Interviewer: What surface of the target does the binder cover?

Designer: A largely helical patch with both hydrophobic and charged side chains, on a HyaD/HybD family hydrogenase maturation endopeptidase from Gemmatimonadota. All the structures and binding outcomes here are computed, not measured.

Interviewer: The target sequence is: MPNPDARAIVVLGLGNMLMADDGVGLAALARLADEWFIPPDVDLVDGGTWGMNLLPIIESTDRLLVLDAIDHGREPGTLLALRDGEVPRFLATKLSPHQVDLREVLALAQLRGTLPRELVALGLQPALVEMSTALSPVVEARLGALVESAARTLAGWGVDCFPLSGALHA

The starting minibinder, 84 residues long, is: MRRFRKRESKLEFDPEEVEEVVEYYEEYLPEEAKEKLRNGEYDPEEGFILAVLAKNRARRDPDFTEEDEEWYQELIEEYDRLLQ

Structure prediction before any mutation:
């Protein structure tokens, strides 16, 4: 039986699908949802339209996984992980309109003492950020690794998730 | 006096700006947080948060300029460096 005191586990995809590799977080979220069995008690959330409505979601979340492009000055396609306080600081330095809204929400949650108990961001170093709906080849080639890392993070939190056999070809 | 302005412009907030931020976000802030911010009793992590909130409030002003954007972004980045 679920623990009645347990808070939700949320996977939040961020980014802009119209800006090439800045869409990688949303692409990873979509692949996770399509190619993996994820138990229904884990919420997969597209963060692109929520704004301040994310605050009650964040405050009811025990463990939050953010999927996004992470520009850390590494070689394009490098898989990167940020934890806890690193996440709001990283998001505050990005100029994407989407990250502006989540920045405000996380800042308020931090002052309210309501940040998730665990907060992880996973992403790929972008190669290309420009008006395009396509990921760069190097980032696209690494998208599977990002999705697998997301699934491993969920598994480390006790989520029973596994790949769906037919989806491995998509 | 010049010394005070220089230090204030780098990592200290104008108390009037703090008050404006606290009032703008009042419905989201617990009383303890509001008192702490108003009294200047914030550590670098809270200063970072205040910079983020101050920027987002200021951006809603129709007179907000790209120079203002750069000012707040530099402030956020200075706090980020302190937290590393």
């Amino acid at each position: 039986m679920p623990n009645p005191d347990a808070r939700a586990i949320v996977v939040l995809g961020l980014g802009n699908m119209l800006m090439a590799d800045d869409g990688v977080g949303l692409a990873a979220l979509a692949r996770l949802a399509d190619e993996w069995f994820i138990p229904p008690d884990v919420d997969l959330v597209d963060g692109g339209t929520w704004g301040m409505n994310l605050l009650p979601i964040i405050e009811s979340t025990d463990r939050l996984l953010v999927l996004d492009a992470i520009d850390h000055g590494r070689e394009p396609g490098t898989l990167l992980a940020l934890r806890d306080g690193e996440v709001p600081r990283f998001l505050a330095t990005k100029l994407s309109p989407h990250q502006v809204d989540l920045r405000e929400v996380l800042a308020l949650a931090q002052l309210r003492g309501t940040l998730p108990r665990e907060l992880v961001a996973l992403g790929l170093q972008p190669a290309l950020v420009e008006m395009s709906t396509a990921l760069s080849p190097v980032v696209e080639a690494r998208l599977g690794a990002l999705v697998e890392s997301a699934a491993r993070t969920l598994a480390g939190w006790g989520v029973d998730c596994f790949p769906l056999s037919g989806a491995l070809h998509a | 006096m010049r010394r005070f302005r220089k230090r204030e412009s780098k990592l200290e907030f104008d108390p009037e700006e703090v008050e404006e931020v606290v009032e703008y976000y009042e419905e989201y802030l617990p009383e303890e947080a509001k008192e702490k911010l108003r009294n200047g009793e914030y550590d670098p992590e809270e200063g970072f948060i205040l910079a983020v909130l101050a920027k987002n409030r200021a951006r809603r002003d129709p007179d907000f300029t790209e120079e203002d954007e750069e000012w707040y972004q530099e402030l956020i980045e200075e706090y980020d460096r302190l937290l590393q």

How does the mutant with Y28E, L53A and R60H fare?

Designer: Predicted binding is greatly reduced, and the model cannot place the binder reliably. Originally, binder Y28 lies against target M52, L55 and L108, binder L53 against target A107 and L108, and binder R60 forms a salt bridge with target E104. The mutations' separate effects are unclear.

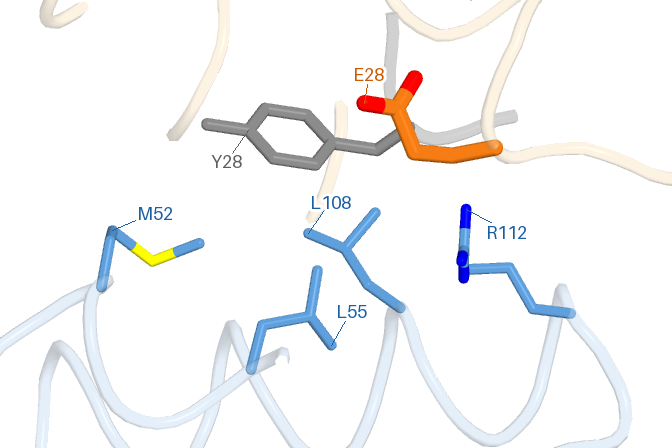
Y28E with target M52, L55, L108 and R112; close-ups show old side chains in gray, new ones in orange and target residues in blue. Dashes in these pictures mark polar contacts in a single prediction; the description keeps to bonds found in a majority of the models.

Interviewer: What about E27M with E77P?

Designer: The pair is predicted to be harmful. The glutamates only graze target R112 and T93, respectively, and neither replacement holds a contact. Proline may disturb the binder's fourth helix.

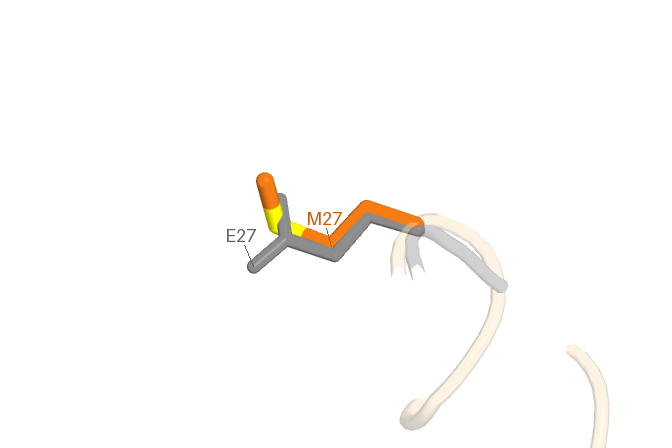
E27M, with no target residue near enough to draw.

Interviewer: And Q73L, in that helix?

Designer: The modelled interface deteriorates. Glutamine rests on target L95, whereas leucine meets target T93. That switch does not clearly explain the loss.

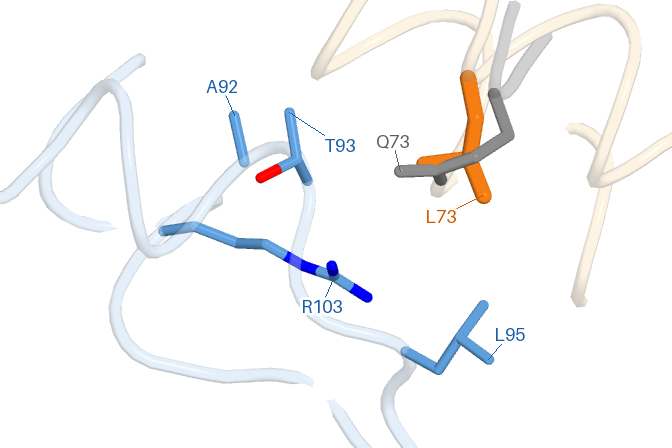
Q73L with target A92, T93, L95 and R103.

Interviewer: What does Y25R do in the first helix?

Designer: It reduces predicted binding. Tyrosine hydrogen-bonds to target E104 and covers target L108. Arginine still reaches L108, adds target M52 and forms a salt bridge with E104, but binder R60 loses its own bridge there. The arginines may compete for the same carboxylate.

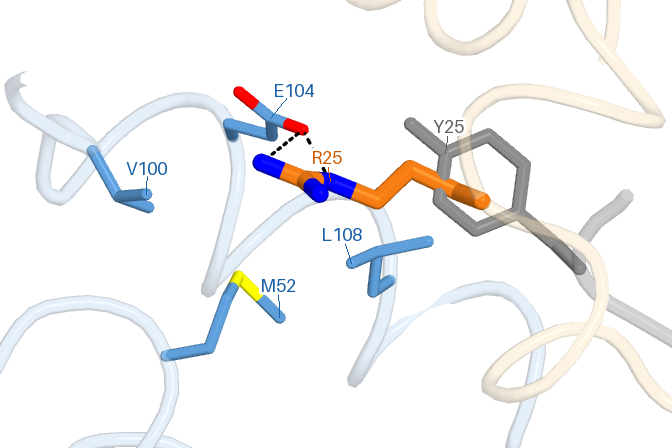
Y25R with target M52, V100, E104 and L108.

Interviewer: Suppose the third helix takes E45Y, L53Y and K55Y.

Designer: Predicted binding is essentially unchanged, so the baseline remains the starting design. The pose shifts. Position 45 trades a hydrogen bond to target Q110 for packing on Q110 and L111, while Y53 has no lasting contact. Position 55 sheds a positive charge near target R103 and meets target V100. Gains and losses may cancel.

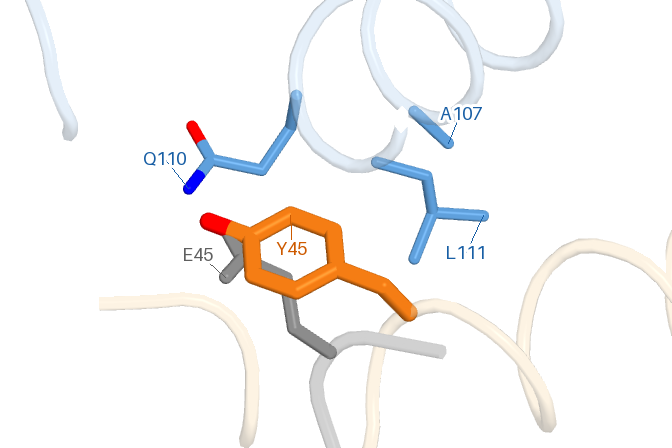
E45Y with target A107, Q110 and L111, the old binder overlaid on the new pose.

Interviewer: How about L53A with D80Q?

Designer: That mutant is predicted to be very harmful, and no dependable pose emerges. It shortens the leucine beside target A107 and L108 and removes the charge that pairs with target R89.

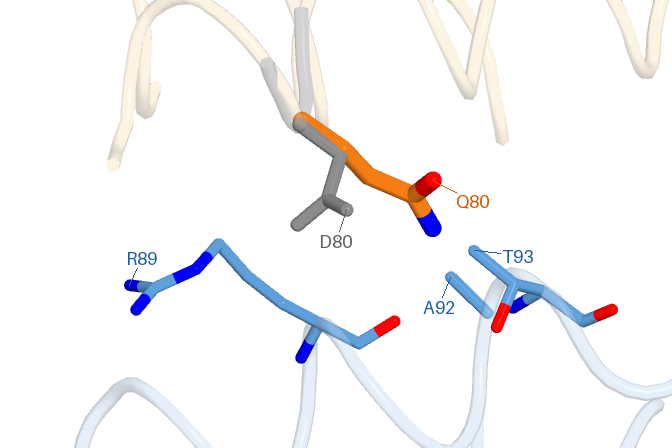
D80Q with target R89, A92 and T93, the mutant overlaid on the baseline pose.

Interviewer: And L53A alone?

Designer: The modelled interface deteriorates sharply. Alanine no longer reaches target A107 or L108, and binder P30, E45 and I76 lose contacts too. This mutation could therefore account for much of the damage in the earlier mutants containing it.

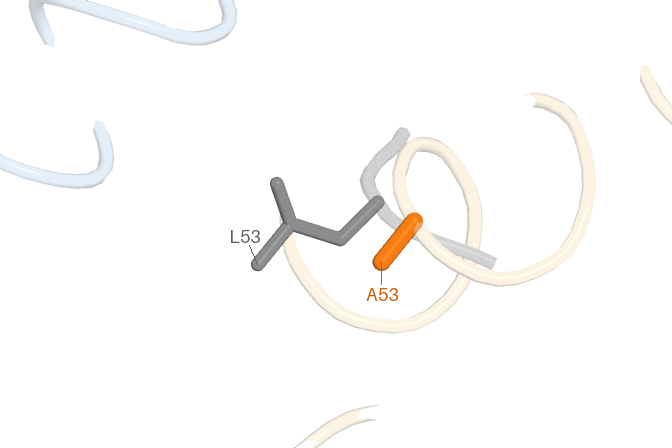
L53A, the old binder overlaid on the new pose, with no target residue near enough to draw.

Interviewer: What if R60Q accompanies L53A?

Designer: Predicted binding again falls far below the baseline. A53 only brushes target E104, and neutral Q60 gives up the salt bridge to it. With L53A present, this says little about R60 itself.

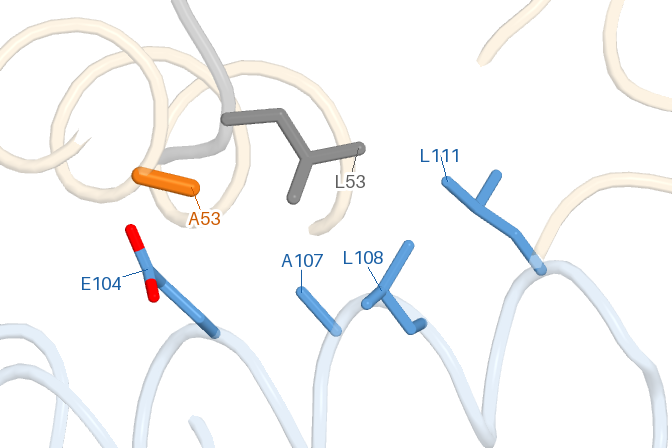
L53A with target E104, A107, L108 and L111.

Interviewer: What happens with Y28H?

Designer: It is predicted to be harmful. Histidine keeps tyrosine's packing on target M52, L55 and L108 and the backbone hydrogen bond with target R112. The contacts leave the loss unexplained, though a smaller, more polar ring may suit that hydrophobic patch less.

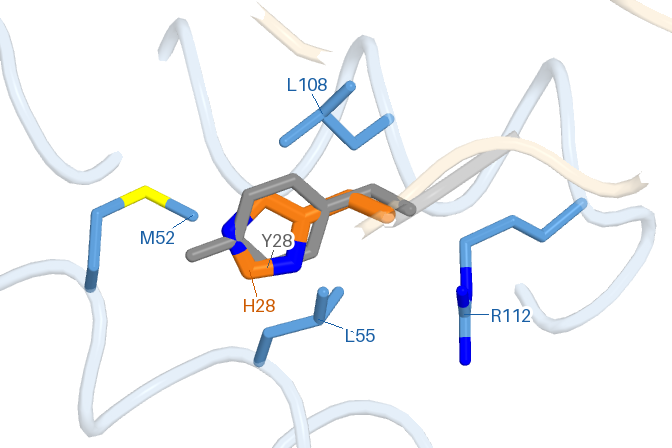
Y28H with target M52, L55, L108 and R112.

Interviewer: And P30A, in the loop that follows?

Designer: Predicted binding is severely reduced. Proline sits against target R112, and with alanine the binder's placement becomes uncertain. Proline's rigidity may also shape the loop and position its neighbors.

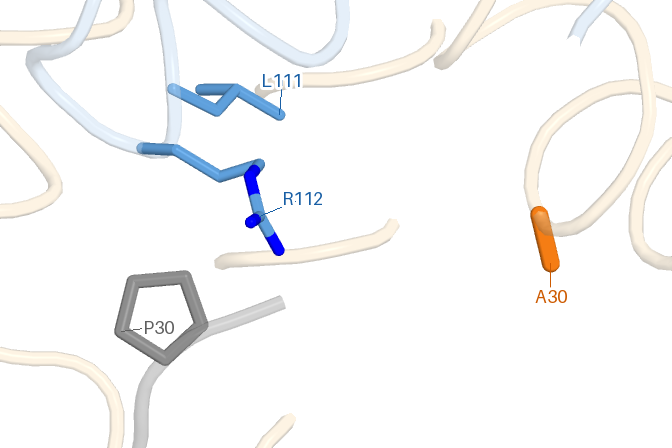
P30A with target L111 and R112, the mutant overlaid on the baseline pose.

Interviewer: What comes of V52I with A54E?

Designer: They are predicted to be harmless, with no clear gain, and are not kept. Isoleucine retains valine's contacts with target R103 and A107 and adds target A92. Binder position 54 makes no regular contact either way.

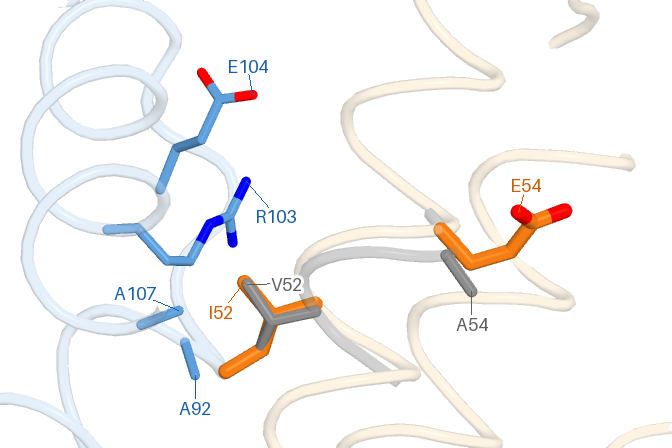
V52I and A54E with target A92, R103, E104 and A107.

Interviewer: And F48L, L53V and K55I together?

Designer: The modelled interface deteriorates. Binder position 48 moves from target R89 and A92 to R103 and A107. V53 loses leucine's packing and just skims target E104, while I55 has no stable contact. Shrinking position 53 is a plausible cause, but it is not isolated.

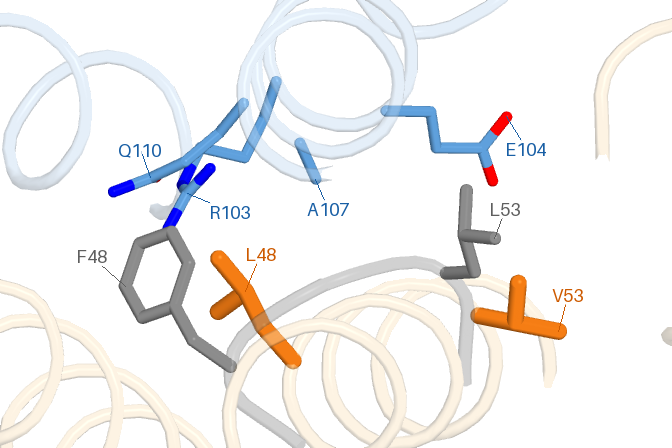
F48L and L53V with target R103, E104, A107 and Q110, the old binder overlaid on the new pose.

Interviewer: Back in the loop, what about L29M?

Designer: Predicted binding is improved, and this becomes the baseline. Methionine touches target L111 as leucine does, while binder A33 joins it and binder N56 gains a hydrogen bond to the backbone of target V100. The flexible side chain may let the binder settle differently.

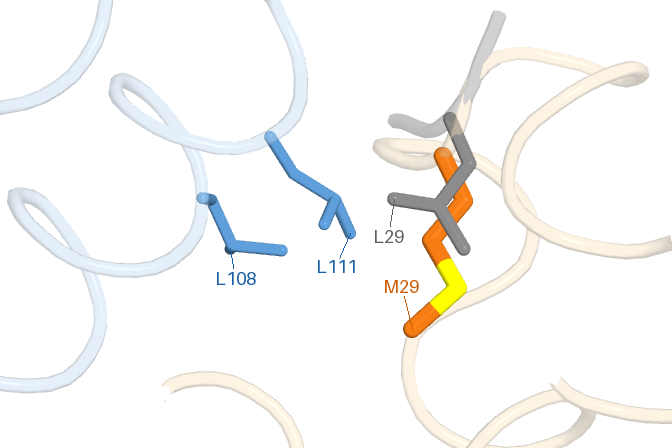
L29M with target L108 and L111.

Interviewer: From there, how do Y28V and P30W fare?

Designer: They are predicted to be highly harmful, leaving the pose unresolved. The mutant removes both the aromatic ring over target M52, L55 and L108 and the proline against target R112. Earlier losses at each position suggest both could contribute.

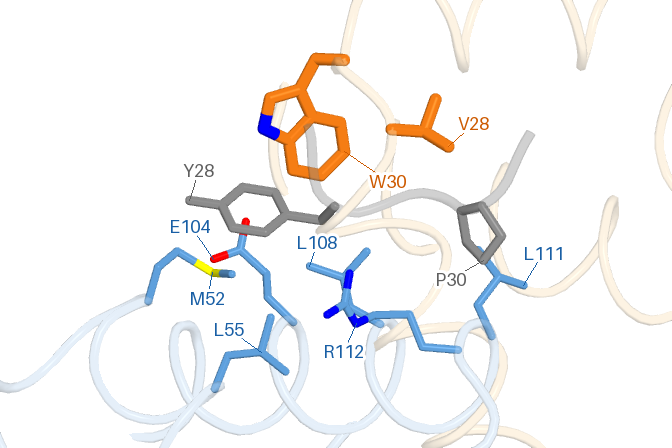
Y28V and P30W with target M52, L55, E104, L108, L111 and R112, the mutant overlaid on the baseline pose.

Interviewer: What about Y25L, M29Q and D80E?

Designer: The modelled interface deteriorates badly, with no trustworthy pose. Leucine cannot make tyrosine's hydrogen bond to target E104, glutamine brings polarity beside target L111, and glutamate lengthens the acidic partner of target R89. None can be singled out.

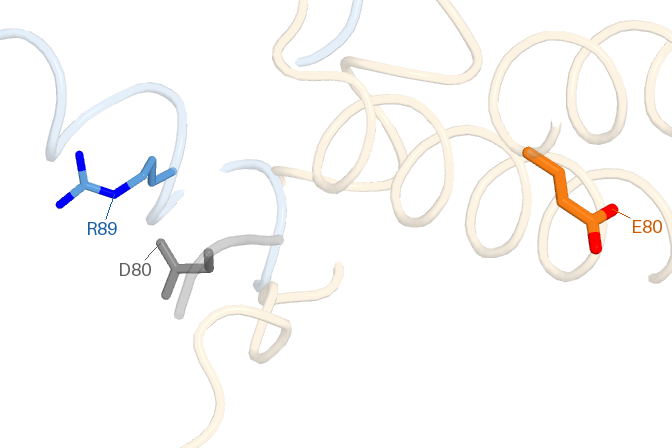
D80E with target R89, the mutant overlaid on the baseline pose.

Interviewer: And I49A with N56S?

Designer: This pair is predicted to be helpful and joins M29 in the baseline. Alanine keeps isoleucine's contacts with target A107, Q110 and L111. Serine stays against target E104 but loses the hydrogen bond to target V100. Binder L37 and E46 replace M29 and A33 in packing against L111. Smaller side chains may let the helices sit closer, though neither mutation is tested alone.

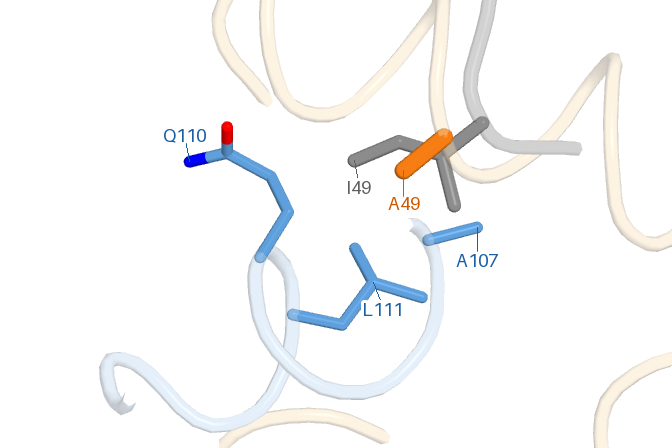
I49A with target A107, Q110 and L111.

Interviewer: What about M29L, F48L and D80L?

Designer: The modelled interface improves, and all three are kept. Binder position 29 returns to leucine, still only lightly touching the target. L48 keeps phenylalanine's contact with target R89 but gives up P88 and A92. L80 loses the salt bridge to R89 yet still lies against it. The leucines may suit arginine's hydrocarbon stretch, while binder E45 pairs with its charge in this design. The credit cannot be divided.

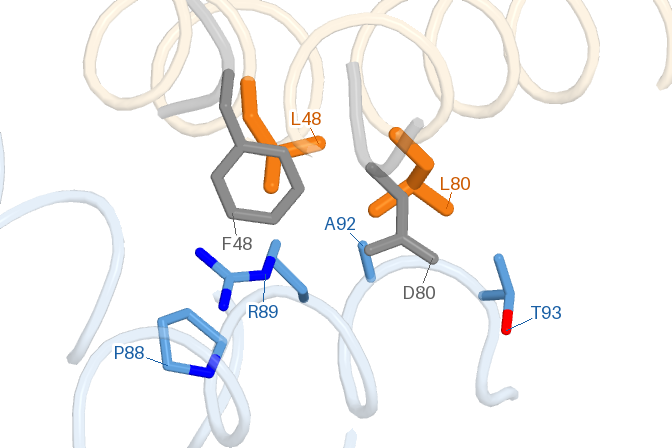
F48L and D80L with target P88, R89, A92 and T93.

Interviewer: Which design is best overall?

Designer: That last mutant, which differs from the start by F48L, I49A, N56S and D80L. Its predicted binding is greatly improved, and its interface is modelled confidently.

Its sequence is: MRRFRKRESKLEFDPEEVEEVVEYYEEYLPEEAKEKLRNGEYDPEEGLALAVLAKSRARRDPDFTEEDEEWYQELIEEYLRLLQ

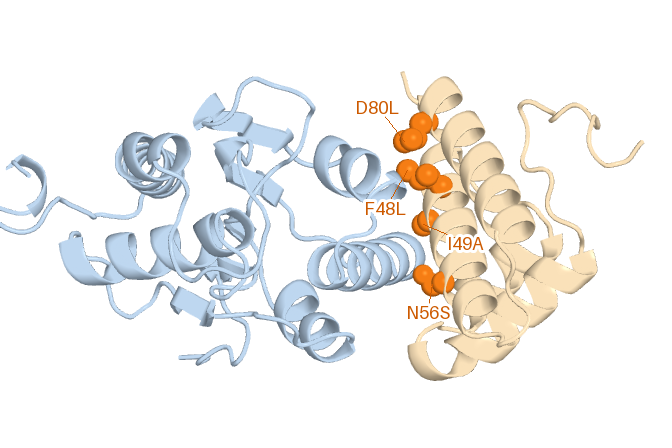
The final complex, with the target pale blue, the binder pale orange and side chains that differ from the start as orange spheres.

Interviewer: So what does this target want from a binder?

Designer: The predictions favor tyrosine at binder position 28 over target M52, L55 and L108, and proline at 30. They favor tyrosine at 25, which shares target E104 with binder R60. Position 53 appears to need bulk: leucine covers target A107 and L108, and tyrosine is tolerated in one combination.

Small residues at binder positions 49 and 56 are favored as a pair, with valine or isoleucine between them at 52. Around target R89, the best model has leucines at 48 and 80, with glutamate at 45 supplying the salt bridge.

The predictions argue against shrinking binder L53 or Y28, replacing P30, or putting arginine at 25 or leucine at 73. Proline in the fourth helix is also suspect, though it appears only alongside another mutation.